User: My minibinder covers a patch of bacterial 2-dehydropantoate 2-reductase where helices, strands and loops meet, with hydrophobic side chains lying among charged ones and a serine-rich stretch.

The target sequence is: MVKVAIAGIGGVGGYFGGKLAQYYQNSEEVAVYFIARGENEKVIRQQGISVETPSENFTAQPRLVTSDPLQIGEVDLLICCTKSYDLEQSITQLKPCISHNTVILPLLNGIDSYDRIKAVYPENEVWDGCVYIVSRLTAPGHITVSGDINSLFFGSEEGTIAKLEQVLQLFKAAGINATLSQNIQQTIWEKYLFISTIATLTSYLNASMGAILEKKESIDLLHSLLHEIMQIAKAKGIIVQPDTIQKITTRMAKLPYETTSSMHSDYLSGKTTEVDSLTGYVVKLGEQLQIPTPTYTQLYTALKAREAR

The starting binder is: MSDSRRYTLDEAMSRLQEFFQSDDLSEEAIKEAEELAEQIIEAAKKDFEPAEKVISLWFLIDEKRRR

In silico complex, binder last:
């Protein structure tokens, strides 16, 4: 029996966890568990998880949904889909699920999950992953997927090929569009270059991408951010092409004028934001690598002061 | 198609799926995939989605290019 736990049943965890729960619901080979709290836990326990996509609607029951990791016990794979600001609290509370053989796969925004998980569980195998999906929790126990894009990339520089292939087949059998990346660090960093700069600048300027691209001063800030994060990516061994700034700015110019970032929207709604992972981590890496990040540091400081309210 | 031909949303999605399923990594195929992604993103803007979610097609094209 392969035991798989999904922590954080939001848009990402609900969709991928839902696919796994649906396929393995009556399996003697794989058991799927959800770690969830509050009304989300209650609804899923009573009714299952409901997933609505453009091409399918389904309801699935995990083997167990609970807020108490002792009811699950040790698992073979823990998939972390929490918000960045909840990561350490979540994985620390999940200790009863984590044996020395447990593989931990984070599917969070940002790129700092590996280091943060290793700080708590230095002996465990920790992978990296990212997802491409437009999905959200629209009501307790109800997931709505917009569009037909739902892809999961994962990998590890340190994991065994046998475990990686086993998990790939586990995902594929459940109908998940999963790819085992040969260079997962390149994959997650290329996404991060775009996401970190957009989140930081839209939030700092309180402006859409269209508004940012209308002003020389805003464009200069964008280029300064990109220059700083690209220097860090290069120092981490990431391939950064000479035309990367042009590619990113060309793509930004093709977005609808009103486009903004999820982090900016969270600031506007007074919600807790992922600023530490999307902005602060660049500052932290710069300090560790002795690479100056004056623009990121200035903007991070301002964003943190604003969030303190 | 090598020209800036416009497709319906369904047509663009279907053609982009064909690209993802193919082994064709030529500069022409990649350019066409990027044009298809632009058309899909333009249509999806009606859903008021955040930048990082709307642009996922570009990230998928980039990932395939690395193969």
């Amino acid at each position: 029996m392969v035991k798989v736990a999904i922590a954080g049943i939001g848009g990402v965890g609900g969709y991928f966890g839902g696919k796994l729960a649906q396929y393995y619901q009556n399996s003697e080979e794989v058991a799927v568990y959800f770690i969830a709290r509050g009304e989300n836990e209650k609804v899923i326990r009573q009714q299952g998880i409901s997933v609505e996509t453009p091409s399918e609607n389904f309801t699935a029951q995990p083997r167990l949904v609970t807020s108490d990791p002792l009811q699950i016990g040790e698992v073979d794979l823990l998939i972390c889909c929490t918000k960045s600001y909840d990561l350490e609290q979540s994985i620390t509370q999940l200790k009863p699920c984590i044996s020395h053989n447990t593989v931990i796969l984070p599917l969070l925004n940002g790129i700092d999950s590996y280091d943060r998980i290793k700080a708590v569980y230095p002996e465990n195998e920790v992978w990296d992953g990212c997802v491409y999906i437009v999905s959200r929790l629209t009501a307790p126990g109800h997931i709505t997927v917009s569009g037909d894009i739902n892809s999961l990339f994962f990998g590890s520089e340190e994991g065994t090929i046998a475990k990686l292939e086993q998990v790939l087949q586990l995902f594929k059998a459940a109908g998940i569009n999963a790819t085992l990346s040969q260079n997962i660090q390149q994959t997650i960093w290329e996404k991060y270059l775009f996401i970190s700069t957009i989140a930081t600048l839209t939030s700092y300027l309180n402006a859409s991408m269209g508004a940012i691209l209308e002003k020389k001063e805003s464009i200069d800030l964008l280029h300064s951010l990109l220059h700083e994060i690209m220097q860090i990516a290069k120092a981490k061994g990431i391939i950064v092409q000479p035309d990367t700034i042009q590619k990113i700015t060309t793509r930004m110019a093709k977005l609808p004028y009103e486009t903004t970032s999820s982090m900016h929207s969270d600031y506007l709604s007074g919600k807790t934001t992922e600023v530490d992972s999307l902005t602060g981590y660049v500052v932290k890496l710069g300090e560790q690598l002795q690479i100056p990040t004056p623009t990121y540091t200035q903007l991070y400081t301002a964003l943190k002061a604003r969030e303190a309210r | 198609m090598s020209d800036s031909r416009r497709y319906t949303l369904d047509e663009a999605m279907s053609r982009l799926q064909e690209f993802f399923q193919s082994d064709d990594l030529s500069e022409e195929a990649i350019k066409e995939a990027e044009e298809l992604a632009e058309q899909i993103i333009e249509a999806a803007k009606k859903d008021f989605e955040p930048a990082e979610k709307v642009i996922s097609l570009w990230f998928l094209i980039d990932e395939k290019r690395r193969r």

How do they fit together?

Model: The binder's third helix runs across target Tyr132, Ile149, Phe153 and Phe194. The loop before it reaches target Arg136 and Ser262, while the second helix meets target Arg251 and Lys254. All structures and outcomes here are computed rather than measured, so they may be mistaken.

User: What happens with Leu57Arg and Arg66Met in the binder?

Model: The variant ranks far lower than the start. In the third helix, Leu57 rests against target Ile149, and Arg66 forms a salt bridge with target Glu190. The variant cannot be placed reliably, so its contacts are unknown, but putting charge against a hydrophobic residue and removing a charge pair could both hurt.

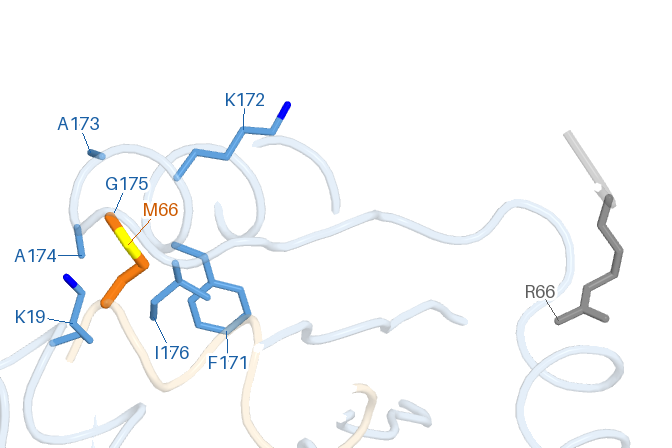
Arg66Met is overlaid on the earlier pose with target Lys19 and Phe171 to Ile176, the old side chain in gray, the new in orange and target residues in blue. Dashes in these pictures mark polar contacts in a single prediction; the text follows the consensus of the predictions, so the two can differ.

User: What about Asp62Trp with Glu63Phe?

Model: Predicted affinity decreases sharply. Binder Asp62 pairs with target Lys247 and Arg251, while Glu63 lies against target Phe153 and hydrogen-bonds to Thr187. No dependable arrangement emerges for the variant. Aromatic rings cannot reproduce those salt bridges, and their bulk may also crowd the helix.

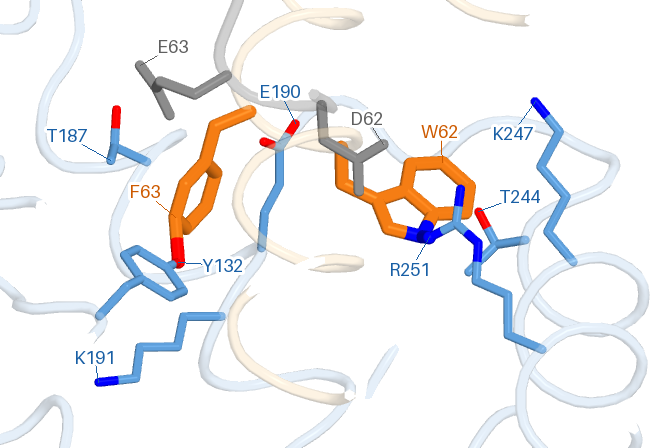
Asp62Trp and Glu63Phe are shown with target Thr187, Glu190, Lys247 and Arg251.

User: And Glu38Ser, Ala51Leu and Ile55Arg?

Model: This set comes out far behind in the prediction, with its position unresolved. Originally, binder Glu38 pairs with target Lys254, Ala51 makes a backbone hydrogen bond to target Thr260, and Ile55 touches target Phe194 and Leu255. Burying arginine there is plausibly costly, though its effect is not isolated.

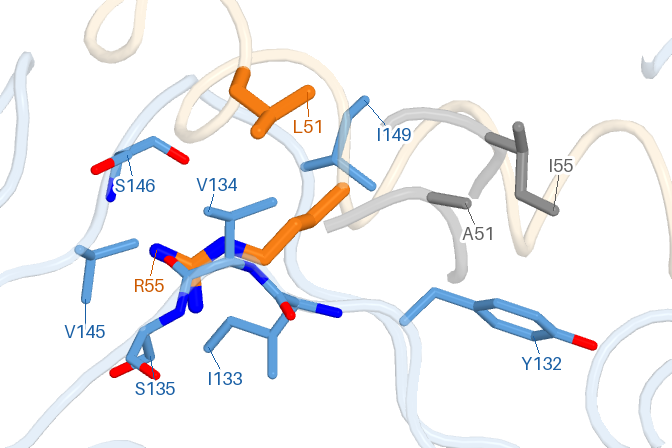
Ile55Arg and Ala51Leu are overlaid on the earlier pose with target Tyr132, Val134 and Ile149.

User: How do Leu60Gln and Glu63Leu fare?

Model: They are computed to be strongly unfavorable. Binder Leu60 nestles among target Tyr132, Ile149 and Phe153, a hydrophobic cluster that probably suits polar glutamine poorly. Leucine at binder position 63 also cannot hydrogen-bond to target Thr187. The modelled complex is too uncertain to show new contacts.

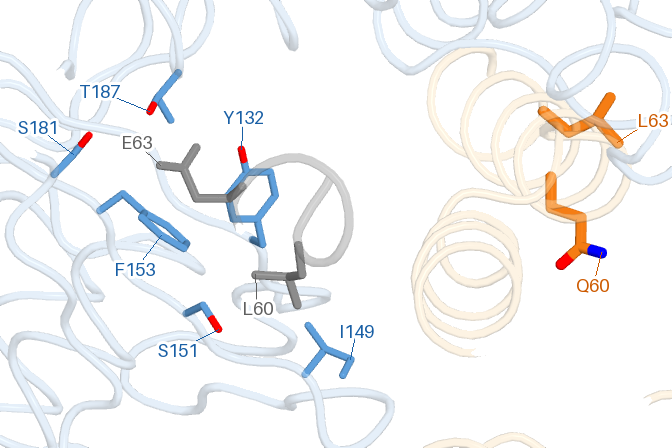
Leu60Gln and Glu63Leu are superimposed on the earlier pose with target Tyr132, Ile149, Phe153 and Thr187.

User: What do Trp58His and Asp62His do?

Model: The variant is predicted to bind much more weakly, and its placement is unreliable. Binder Trp58 spreads across target Arg251, Lys254 and Leu255. Histidine offers less surface there and lacks the negative charge of Asp62, so packing and salt bridges may both suffer.

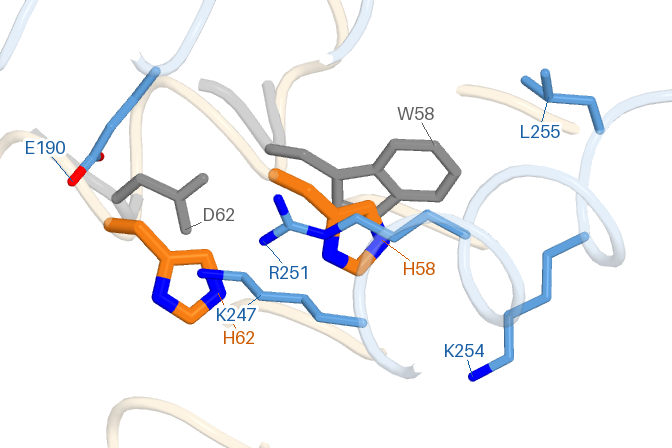
Trp58His and Asp62His are laid onto the earlier pose with target Lys247, Arg251, Lys254 and Leu255.

User: What about Pro50Tyr with Lys53Asp?

Model: This pair ranks higher and becomes the running best. In the binder's loop, Pro50 touches only target Ser262, whereas Tyr50 lies along Thr260, Ser261 and Ser262 and hydrogen-bonds to Ser265. Binder position 53 stays against target Val134 but trades a hydrogen bond to the Ser135 backbone for a salt bridge with Arg136. The binder's first helix also gains contact with target Ile149, while some third-helix packing is lost. Broader loop coverage and the new charge pair may both contribute.

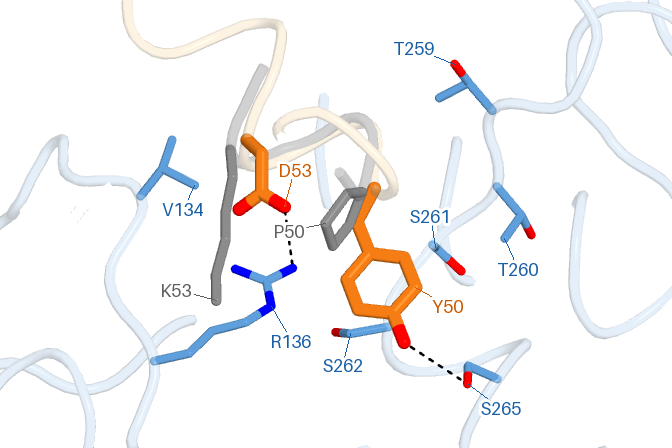
Pro50Tyr and Lys53Asp appear with target Val134, Arg136, Ser262 and Ser265.

User: On that background, what of Glu38Asp and Phe59Leu?

Model: Predicted affinity increases, and both substitutions are carried forward. Binder Asp38 keeps the salt bridge to target Lys254, and Leu59 touches target Tyr132, Lys191 and Phe194 just as phenylalanine does. Binder Arg66 picks up target Gln186 while a few peripheral contacts disappear. The contacts do not clearly explain the gain.

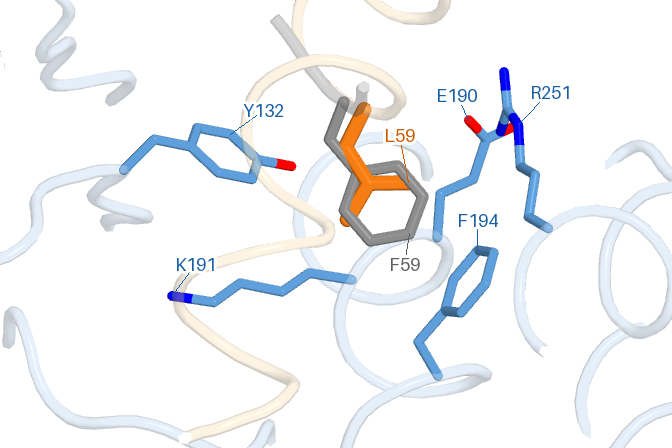
Phe59Leu is shown with target Tyr132, Lys191 and Phe194.

User: How about Lys45Phe, Tyr50His and Glu52Asn?

Model: They come out behind the running best in the prediction. Binder Glu52 sits against target Ile195 and hydrogen-bonds to both the backbone and side chain of Ser262, but Asn52 only grazes target Asn109 and Ile195. His50 keeps the hydrogen bond to target Ser265 with less packing, and Phe45 adds target Glu258 to its Pro256 contact. Losing the glutamate's hydrogen bonds is a plausible cause, though not an isolated one.

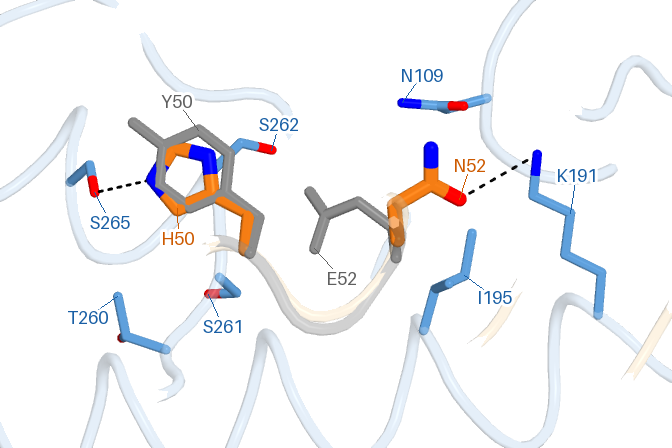
Tyr50His and Glu52Asn appear with target Asn109, Ile195, Ser262 and Ser265.

User: And Glu34Asp with Glu63Leu?

Model: That variant ranks lower. The shorter binder Asp34 loses the salt bridge to target Arg251. Leu63 keeps contact with target Phe153 and Thr187 and adds Tyr132, but gives up the Thr187 hydrogen bond. The added packing apparently does not repay the lost polar interactions.

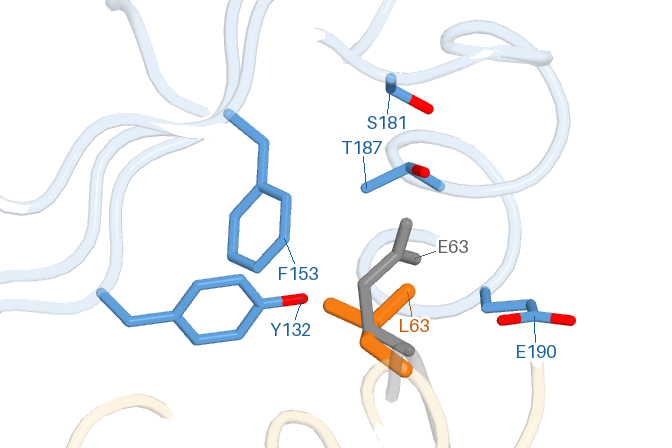
Glu63Leu is shown with target Tyr132, Phe153 and Thr187.

User: What follows from Asp38Ser and Leu57Arg?

Model: Predicted affinity decreases greatly, leaving no trustworthy complex. Serine cannot keep binder Asp38's salt bridge to target Lys254, and arginine again replaces the leucine facing target Ile149. Both variants containing Leu57Arg fall far behind, suggesting that this spot prefers a hydrophobic residue, although neither tests it alone.

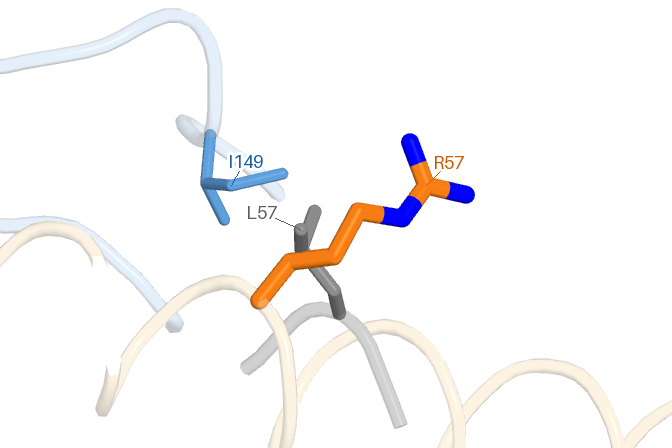
Leu57Arg is drawn with target Ile149.

User: What about Phe20Ile, Glu34Ser and Tyr50Gln?

Model: Together they are computed to be highly unfavorable. In the running best, binder Phe20 just brushes target Ile149, Glu34 pairs with target Arg251, and Tyr50 covers target Arg136 and the serine-rich stretch. The variant has no clear placement, but losing both the charge and the broad tyrosine ring could explain the result.

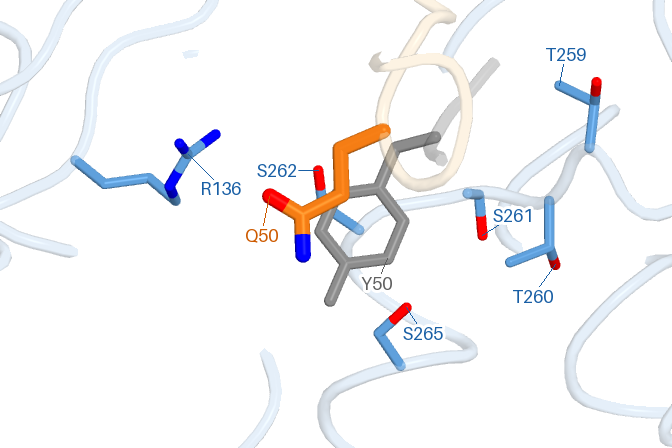
Tyr50Gln appears with target Arg136, Ser261, Ser262 and Ser265.

User: How do Glu34Val and Asp53Leu compare?

Model: They rank far lower. Binder Val34 loses the link to target Arg251, while Leu53 touches target Val134 and Ile149 but cannot pair with Arg136. Packing by binder Asp38, Lys45 and Tyr50 also diminishes. The acids may help seat the binder between these target arginines.

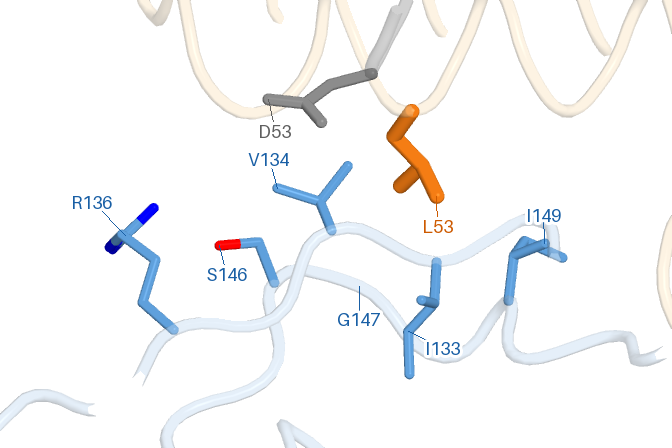
Asp53Leu is shown with target Val134, Arg136 and Ile149.

User: And Gln17Asn, Glu34Lys and Glu52Asp?

Model: This variant is predicted to bind far more weakly. Binder Lys34 puts a positive charge beside target Arg251, probably turning attraction into repulsion. Asp52 retains a hydrogen bond to target Ser262 but loses the one to its backbone, along with packing against Ile195 and Ser261. Binder position 17 makes only glancing contact either way.

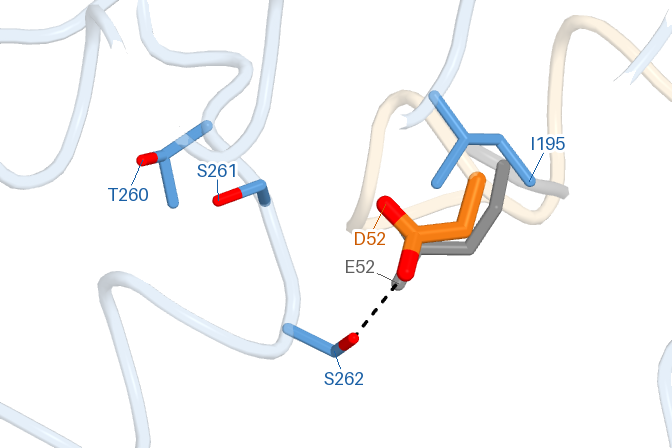
Glu52Asp appears with target Ile195, Ser261 and Ser262.

User: What do Ile55Thr and Arg67Met do?

Model: Predicted affinity is about unchanged, so the running best stays. Binder Thr55 touches target Phe194 as isoleucine does, perhaps because both have a similar branched shape. At the binder's end, Arg67 has no stable partner, and methionine merely skims target Thr179.

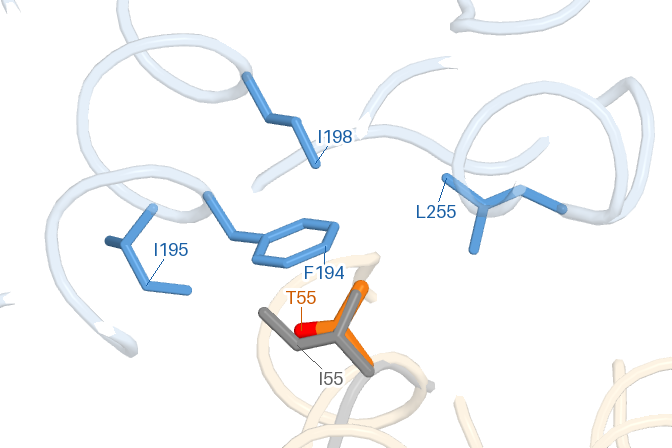
Ile55Thr is shown with target Phe194, Ile195, Ile198 and Leu255.

User: What about Val54Pro, Trp58Asp and Arg66Pro?

Model: They come out far behind in the prediction, with no credible bound arrangement. Binder Val54 normally meets target Leu255 and Pro256, Trp58 covers target Arg251, Lys254 and Leu255, and Arg66 pairs with target Glu190. Aspartate removes a large packing surface, and the prolines may distort the third helix because they cannot donate backbone hydrogen bonds.

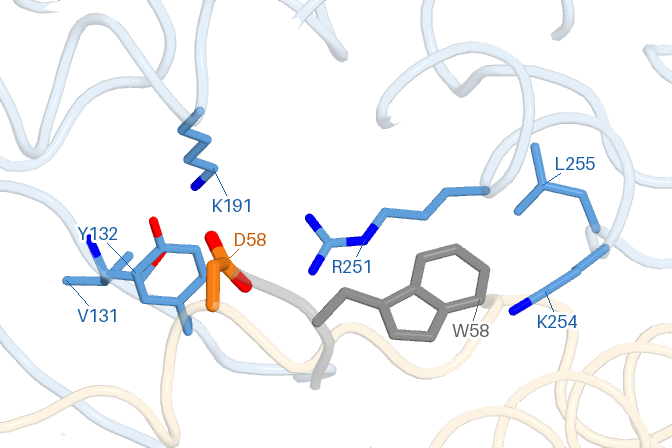
Trp58Asp is overlaid on the earlier pose with target Tyr132, Arg251, Lys254 and Leu255.

User: How do Gln21Asn, Val54Ala and Ile55Phe fare?

Model: The variant is predicted to bind more tightly and becomes the running best. Where binder Ile55 touches only target Phe194, Phe55 also reaches Arg251, Met252 and Leu255. Ala54 gives up most of valine's contact with target Leu255 and Pro256, and position 21 has no steady partner before or after. Binder Ala51 shifts from target Ile198 to Met209, while Tyr50 and Leu59 shed some packing. The ring probably fills this hydrophobic area better, perhaps with alanine making room, but the substitutions are not tested separately.

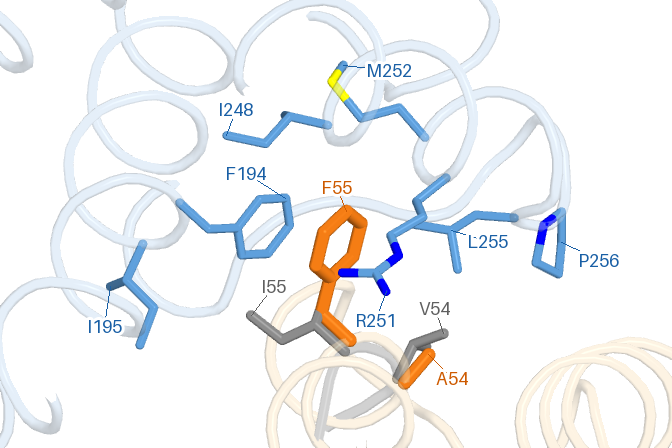
Ile55Phe and Val54Ala appear with target Phe194, Arg251, Met252, Leu255 and Pro256.

User: Which design is best overall, and what does this target want?

Model: That variant is the overall best, ranking far higher than the start with a confidently modelled interface. It carries Gln21Asn, Glu38Asp, Pro50Tyr, Lys53Asp, Val54Ala, Ile55Phe and Phe59Leu.

Its sequence is: MSDSRRYTLDEAMSRLQEFFNSDDLSEEAIKEAEELADQIIEAAKKDFEYAEDAFSLWLLIDEKRRR

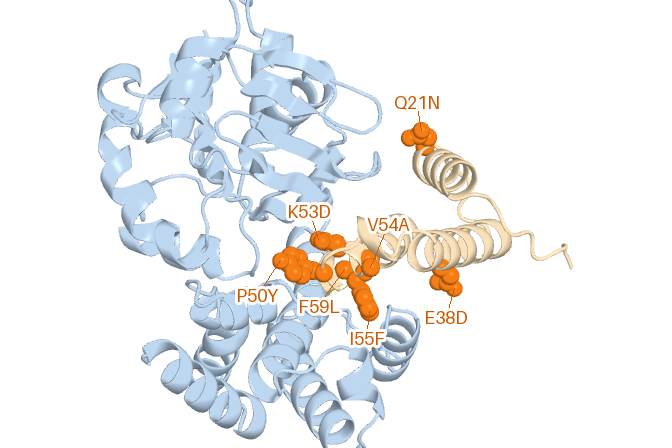
The final complex shows the target in pale blue and the binder in pale orange, with side chains that differ from the start as orange spheres.

The predictions favor an intact third helix with a hydrophobic face: Phe55 against target Phe194 and Met252, Trp58 over target Arg251 and Leu255, and leucines at 57, 59 and 60 across target Ile149, Tyr132 and Phe153. At the target's serine-rich stretch, they favor tyrosine at binder position 50 and the full reach of glutamate at 52.

Around that core, they favor acids at binder positions 34, 38 and 62, facing target Arg251, Lys254 and Lys247, with Glu63 hydrogen-bonding to target Thr187 and Arg66 pairing with target Glu190. Binder Asp53 is also retained, although in the final model it is Glu49 that pairs with target Arg136.

Because substitutions come in groups, each preference is an inference. Taken together, the predictions argue against charges on the hydrophobic face, prolines within the third helix, a positive residue beside target Arg251, and trading salt bridges or hydrogen bonds for hydrophobic bulk.